Student: The target is a polymerase nucleotidyl transferase domain-containing protein, with this sequence: MTDEAVQSLLDGFVASAREVLPVEAIWVHGSLALGDFVPSRSDLDLVCVTSGPADPATIKRIHRSLDSPLGRRLHCTYLPRDALADAALRHPTFAQERYFSRPVTPVTRRELSLGDRALTGPPPSSLLPATTDEELAAFVRRDLLTFWYPVTRKRAPWRRDIWVDLGLVTLARAEATLRTGALITKGEALDRLIALDAPSAVVNDIRRRRYGGALDNSVSWRLHRAELTRTYLRKKIPAIA

The starting design is a 76-residue minibinder: MSRFEFFSEDGIEFVREQLRENYPDVELDDEQLAELVEELDDEIAQQYELLGEPPEDLDEAFDTAYEKFLERQRRR

Structure prediction before any mutation:
Amino acid sequence: MTDEAVQSLLDGFVASAREVLPVEAIWVHGSLALGDFVPSRSDLDLVCVTSGPADPATIKRIHRSLDSPLGRRLHCTYLPRDALADAALRHPTFAQERYFSRPVTPVTRRELSLGDRALTGPPPSSLLPATTDEELAAFVRRDLLTFWYPVTRKRAPWRRDIWVDLGLVTLARAEATLRTGALITKGEALDRLIALDAPSAVVNDIRRRRYGGALDNSVSWRLHRAELTRTYLRKKIPAIA
Amino acid sequence: MSRFEFFSEDGIEFVREQLRENYPDVELDDEQLAELVEELDDEIAQQYELLGEPPEDLDEAFDTAYEKFLERQRRR
């Protein structure tokens, strides 16, 4: 997958959106904005700012026409310009072949500000109110305390790859943000987990799934990993939140 | 309300309540209930990744998980 293929897709998306939606700007966030984009794996994360409502059928049609492997990884949230300041509002989003509503969270807003990259129209710095370190920290802390800590009460999810990977990466990212205000990549999160005394066998298990390698799928490993992960998270979440 | 029951240690009561309310003619044994809880847990994690925060509507997540659970059962 080449940089030309990505740019061609983005140019085509911008042209299509401007023909049928009241586009004021299209902004980049996520890995593409932060410089850790992996062509074979990463999503193309966009925010489209509109001057009026974006029609759901039109949104679905645009995204469904992106019928290539790369095109299906293009994700976009559509929000009106007059709603930019309120981080609690939810907006039409198309991602992973699903149409749903989500907020543009403080984390996403920080990604937009750090990248400050527009595919069309004014950049985020021109229109998007700055997210303060306090707002970002509050969001991250609330996520840890009201979701991640309570879910460590459950035993069964931690036997699952998705829960272990998401939980530990989220903890490390949250820790970095609370400590320094920084947004770190998934690779950096795995390194940070080692520095945070996470069980090395579990961190290496995540690396093998993410970067290729021999996997242990035995029941005994999954049960052991679950207890290591749960115990670590139950100790660490209160310590960093 | 339903979020608190999701966070219970095994999550079984949330799933039983959802089945009673939405699929009252369905009876599942203990192994099937555990599989459905597992499917719901995985769906919640997937939605968290898409939303950037936990899903607010666990009923919708349950319906999606139930459909995946039924497909898995059909393959046996």

Where do they meet?

Tutor: Mainly the binder's third helix lies against a nonpolar target patch including Phe147, Ile162, Trp163 and Leu166, flanked by Arg98, Lys154 and Arg160. Its first helix sits near the target's Pro150 and Val151. Structures and binding verdicts alike are computed predictions, not measurements. Each mutant is compared with the reference, the best design so far. Swaps are in the binder, and the partners I name are the target's.

Student: In the third helix, Asp41 forms a salt bridge with Lys154, touches Pro157 and Trp163, and has a backbone hydrogen bond with Trp163. What does Asp41→Tyr do?

Tutor: It comes out ahead in the prediction and becomes the reference. Tyrosine gives up the salt bridge, keeps the other contacts and adds Ala156. Its ring probably covers this nonpolar corner better.

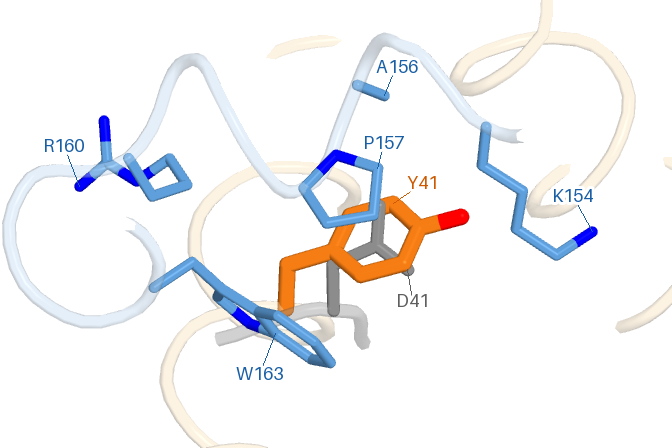
Asp41→Tyr near Lys154, Pro157 and Trp163, with the old side chain gray, the new one orange and target residues blue. Each close-up shows one of several predicted models, with close polar atoms joined by dashes; the discussion ignores those that don't recur across predictions.

Student: Further along, Leu50 rests against Gln96, Arg98 and Phe100, with a backbone hydrogen bond to Arg102. What about Leu50→Glu?

Tutor: It is predicted to weaken binding. Glutamate pairs with Arg98 but loses Phe100 and Arg102, and the binder's Glu43 loses its own bridge to Arg98. The spot seems to prefer nonpolar packing to charge.

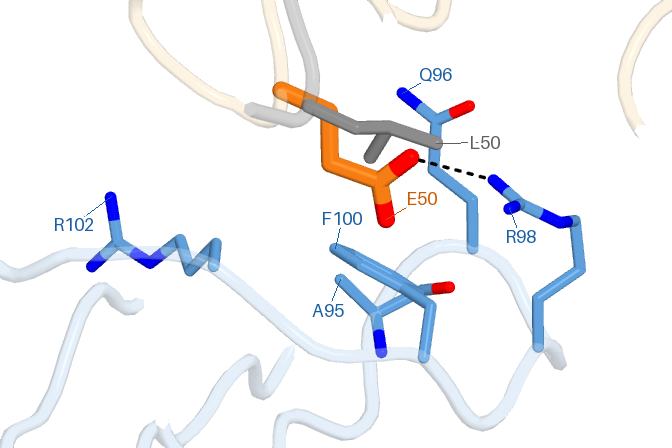
Leu50→Glu beside Gln96, Arg98, Phe100 and Arg102.

Student: Glu5, in the first helix, has no lasting contact with the target. And Glu5→Phe?

Tutor: The prediction is essentially unchanged, so the reference stays. The ring reaches Val151 and Lys154, but added contact need not bring an advantage.

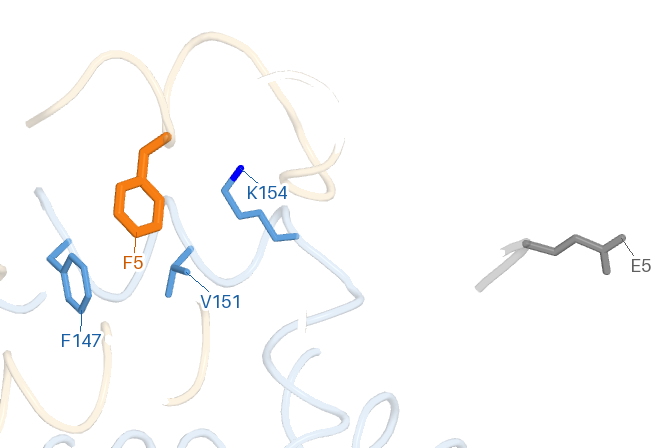
Glu5→Phe near Val151 and Lys154, with the old binder laid onto the new pose.

Student: Ser8 also lacks a regular partner, while Glu38, in the third helix, pairs with Arg160. How do Ser8→Leu and Glu38→Leu fare together?

Tutor: They give a predicted gain, and both join Tyr41 in the reference. Leu8 lies against Pro150 and Val151, with a backbone hydrogen bond to Lys154. Leu38 trades Arg160 for Ala156, and the binder's Phe4 now meets Val151. Broader nonpolar contact may explain it, though neither swap can be credited alone.

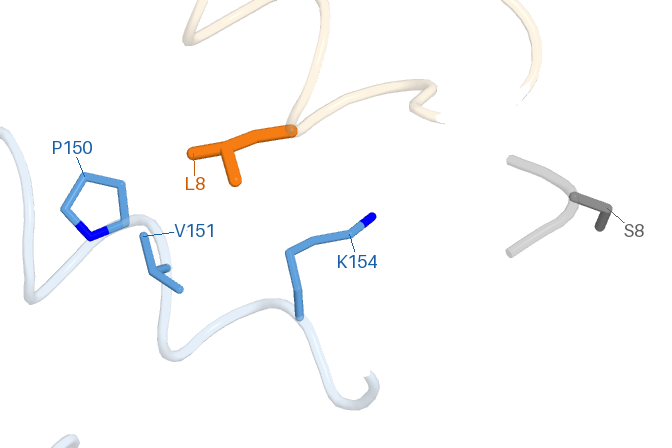
Ser8→Leu near Pro150, Val151 and Lys154, with the old binder laid onto the new pose.

Student: Gln46 touches Ile162, and Leu50 still sits by Gln96, Phe100 and Arg102. Suppose we combine Gln46→Arg with Leu50→Glu?

Tutor: That mutant scores far below the reference. Arg46 only grazes Ile162, while Glu50 keeps leucine's partners and bridges to Arg98. Putting charges against nonpolar groups may be costly, but the swaps' shares are unclear.

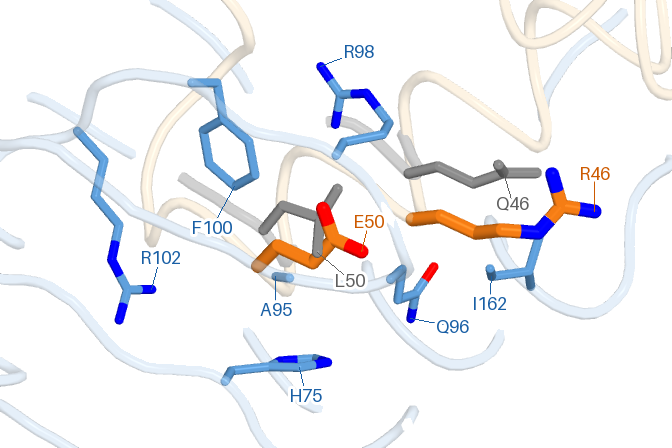
Gln46→Arg and Leu50→Glu, with Arg98, Phe100 and Ile162.

Student: Leu51 leans on Phe100 and Arg102. What about Leu51→Met, with Gln46→Asn beside Ile162?

Tutor: The pair is predicted to be tolerated, with no gain to keep. Methionine, similarly nonpolar, holds both partners. The shorter Asn46 hardly reaches Ile162, suggesting that contact matters little.

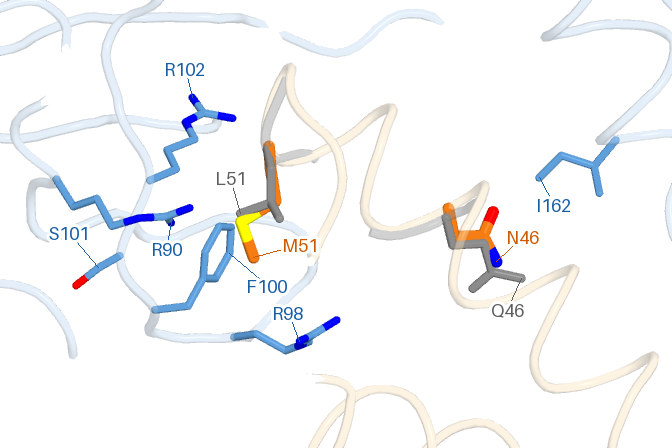
Leu51→Met and Gln46→Asn, with Phe100, Arg102 and Ile162.

Student: Phe4 contacts Phe147 and Val151. Glu53, in the loop after the third helix, pairs with Arg90 and touches Pro103. What follows from Phe4→Lys plus Glu53→Tyr?

Tutor: A predicted loss. Lys4 makes no lasting contact, Tyr53 just brushes Arg90 and Phe139, and the binder's Leu8 loses its partners. Disturbed packing of the first helix is a plausible cause, though either swap could contribute.

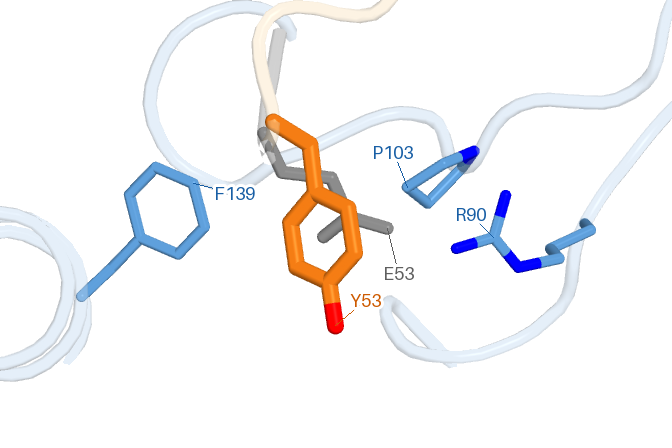
Glu53→Tyr near Arg90, Pro103 and Phe139.

Student: And Glu53→Lys alone, reversing the charge facing Arg90?

Tutor: It comes out level in the prediction. Lysine sits near the like-charged Arg90, keeps Pro103 and adds Phe139. The salt bridge appears dispensable.

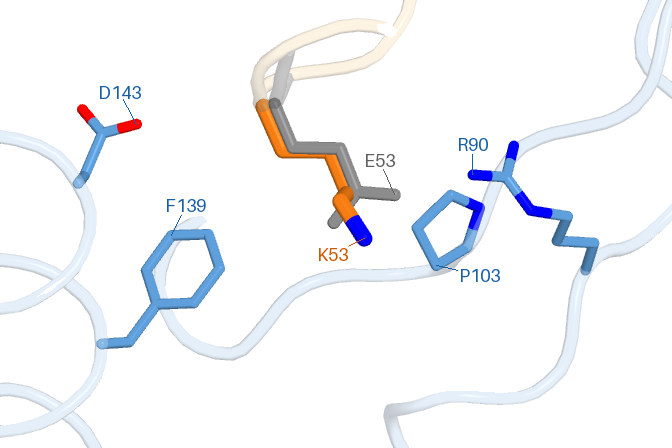
Glu53→Lys near Arg90, Pro103 and Phe139.

Student: Tyr41 currently covers Pro157 and Trp163. What does Tyr41→Ala do?

Tutor: It falls behind in the prediction. Alanine keeps Trp163, including the backbone hydrogen bond, but misses Pro157, and the binder's Ile44 loses Phe147. A methyl group probably fills too little of the corner.

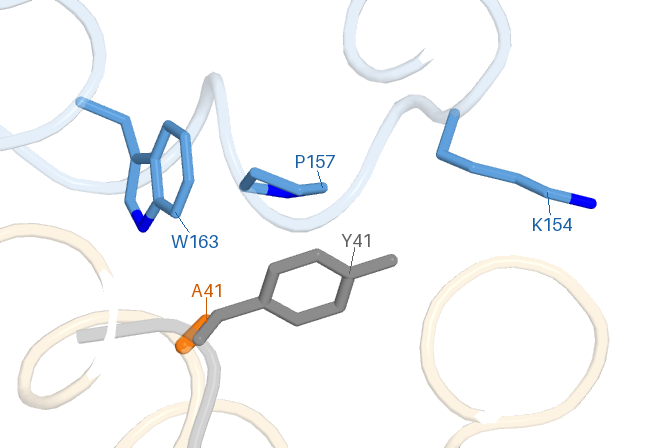
Tyr41→Ala beside Pro157 and Trp163.

Student: Leu8 lies by Pro150, Val151 and Lys154. What if Leu8→Val accompanies Tyr41→Asp, at Pro157 and Trp163?

Tutor: The mutant scores about the same as the reference, which stays. Val8 shifts to Arg153 and Lys154, Asp41 regains its Lys154 bridge, and the binder's Glu9 pairs with Arg153. Those charge pairs may offset lost packing, so tyrosine's earlier advantage could depend on its surroundings.

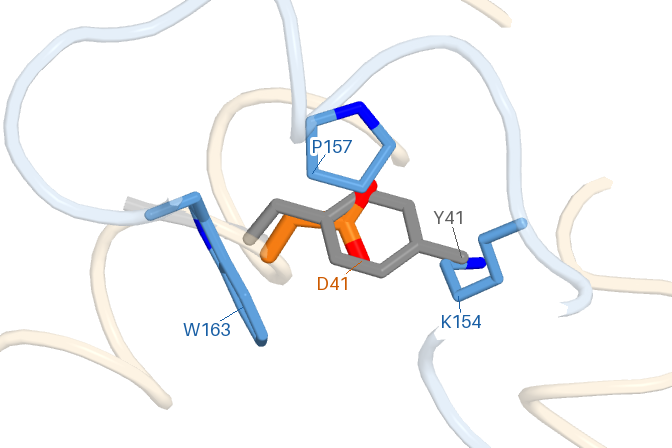
Tyr41→Asp near Lys154, Pro157 and Trp163.

Student: Gln47, in the third helix, only skims Arg98. How about Gln47→Met with Glu53→Leu, opposite Arg90 and Pro103?

Tutor: They are predicted to be neutral. Met47 has no regular partner, and Leu53 touches Pro103 and Phe139. Again, the Arg90 bridge seems unnecessary.

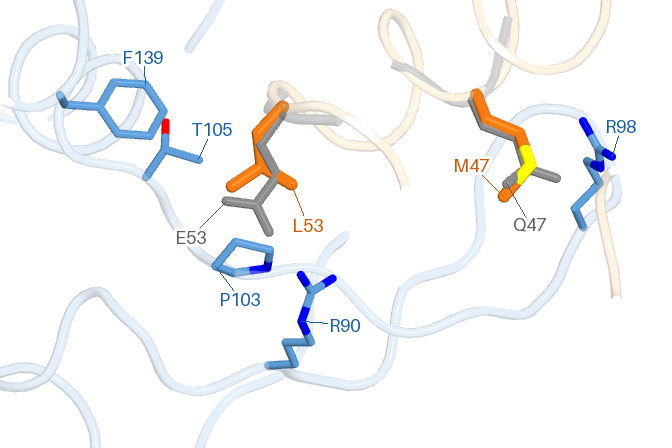
Gln47→Met and Glu53→Leu, with Arg90, Arg98, Pro103 and Phe139.

Student: Leu38 touches Ala156, near Tyr41's place on Pro157 and Trp163. What about Leu38→Tyr and Tyr41→Met?

Tutor: Predicted binding hardly moves, so neither is kept. Tyr38 lies against Arg160, while Met41 spans Ala156, Pro157, Arg160 and Trp163. A long nonpolar side chain can apparently stand in for the ring here.

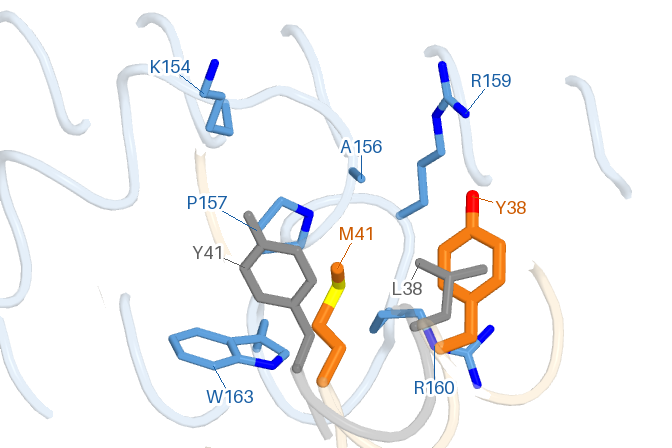
Leu38→Tyr and Tyr41→Met, with Ala156, Pro157, Arg160 and Trp163.

Student: And Tyr41→Gln at that same corner, with Gln47→Asp beside Arg98?

Tutor: Together they are predicted to be damaging. Gln41 keeps tyrosine's partners and Asp47 bridges to Arg98, but the binder's Leu38 loses Ala156 and its Ile44 loses Phe147. Poorer packing may outweigh the new bridge, though the cause isn't isolated.

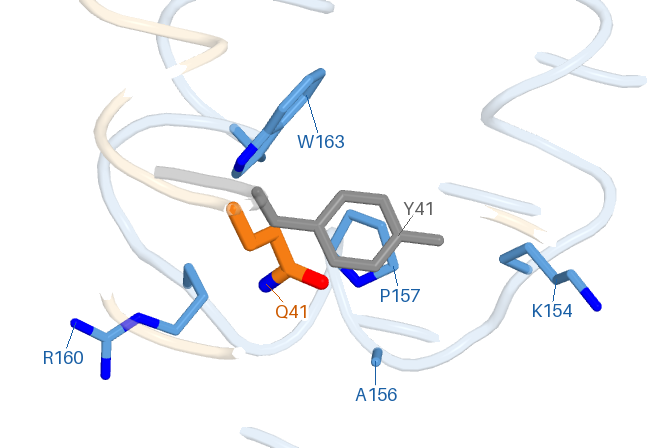
Tyr41→Gln near Ala156, Pro157 and Trp163.

Student: In mid-helix, Glu43 pairs with Arg98, and Ile44 sits against Phe147 and Trp163. What happens with Glu43→Asn and Ile44→Pro?

Tutor: The result is a large predicted loss. The binder's placement is too uncertain for its contacts to be read. Proline lacks the amide hydrogen a helix needs and may distort this one, although the Glu43 swap could also matter.

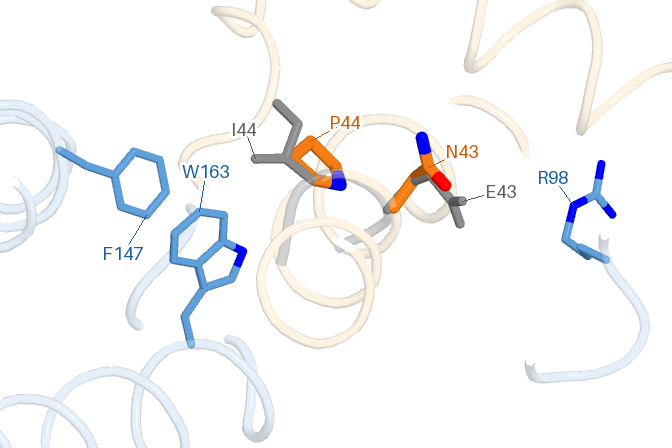
Glu43→Asn and Ile44→Pro, with Arg98, Phe147 and Trp163.

Student: Ala45 nestles against Ile162 and Trp163, and Glu49 touches Leu166. What about Ala45→Gly with Glu49→Leu?

Tutor: This mutant scores below the reference. Gly45 makes only glancing contact, although Leu49 reaches Ile162 as well as Leu166. Glycine removes a snug methyl group and favors helices less, which may outweigh anything leucine adds.

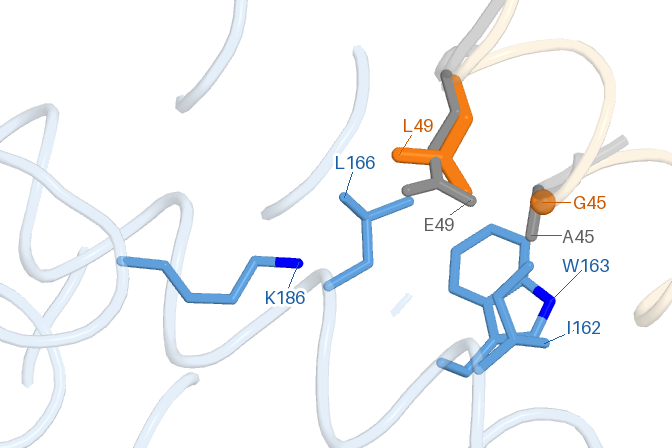
Ala45→Gly and Glu49→Leu, with Ile162, Trp163 and Leu166.

Student: Tyr48 hydrogen-bonds to Asp143 and Trp148 and lies against Phe147 and Leu166. How does Tyr48→Val fare with Leu50→Asn, at Gln96, Phe100 and Arg102?

Tutor: The pair comes out far behind in the prediction. Val48 keeps Phe147 and Leu166 but loses the hydrogen bonds, and Asn50 retains only Gln96. Both positions probably lose useful packing, in unknown proportions.

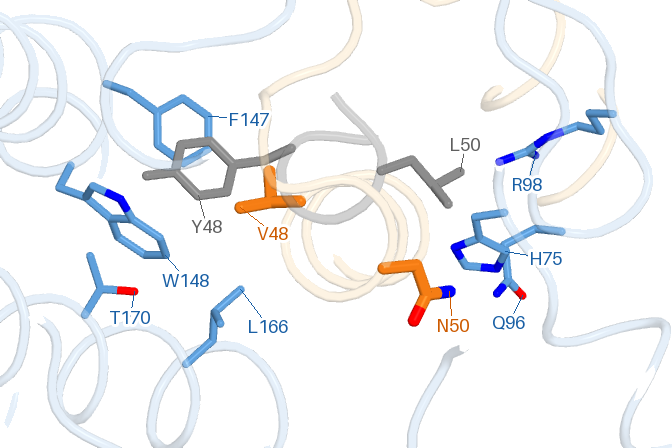
Tyr48→Val and Leu50→Asn, with Gln96, Phe147, Trp148 and Leu166.

Student: Which design is best overall?

Tutor: The one carrying Ser8→Leu, Glu38→Leu and Asp41→Tyr. It scores above the start, with a confidently predicted interface. Its sequence is: MSRFEFFLEDGIEFVREQLRENYPDVELDDEQLAELVLELYDEIAQQYELLGEPPEDLDEAFDTAYEKFLERQRRR

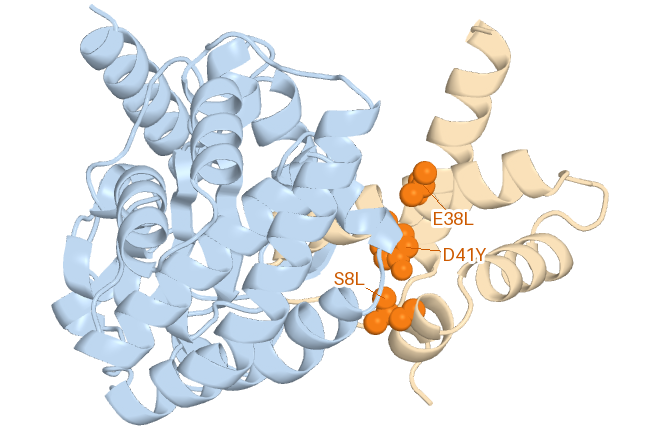
The whole final complex, with the target pale blue, the binder pale orange and side chains that differ from the start as orange spheres.

Student: So what does this target want from a binder?

Tutor: The predictions favor an intact third helix with a nonpolar face: Ile44 against the target's Phe147 and Trp163, small Ala45 against Ile162 and Trp163, Tyr48 offering both a ring and hydrogen bonds, and Leu50 beside Phe100. The evidence for 44, 45 and 48 comes only from paired swaps.

At binder position 41, they favor tyrosine over Pro157 and Trp163, though methionine or aspartate can match it alongside other swaps. Nonpolar residues at 4 and 8 appear to suit the surface around Val151, and leucine at 38 suits Ala156. Positions 5 and 53 allow some latitude, and 51 accepts methionine.

They argue against alanine at 41, a charged or polar residue at 50, and probably proline or glycine in the middle of the third helix. None of the mutants adding a salt bridge to the target's Arg98 is predicted to be advantageous, so nonpolar packing should not be traded for one.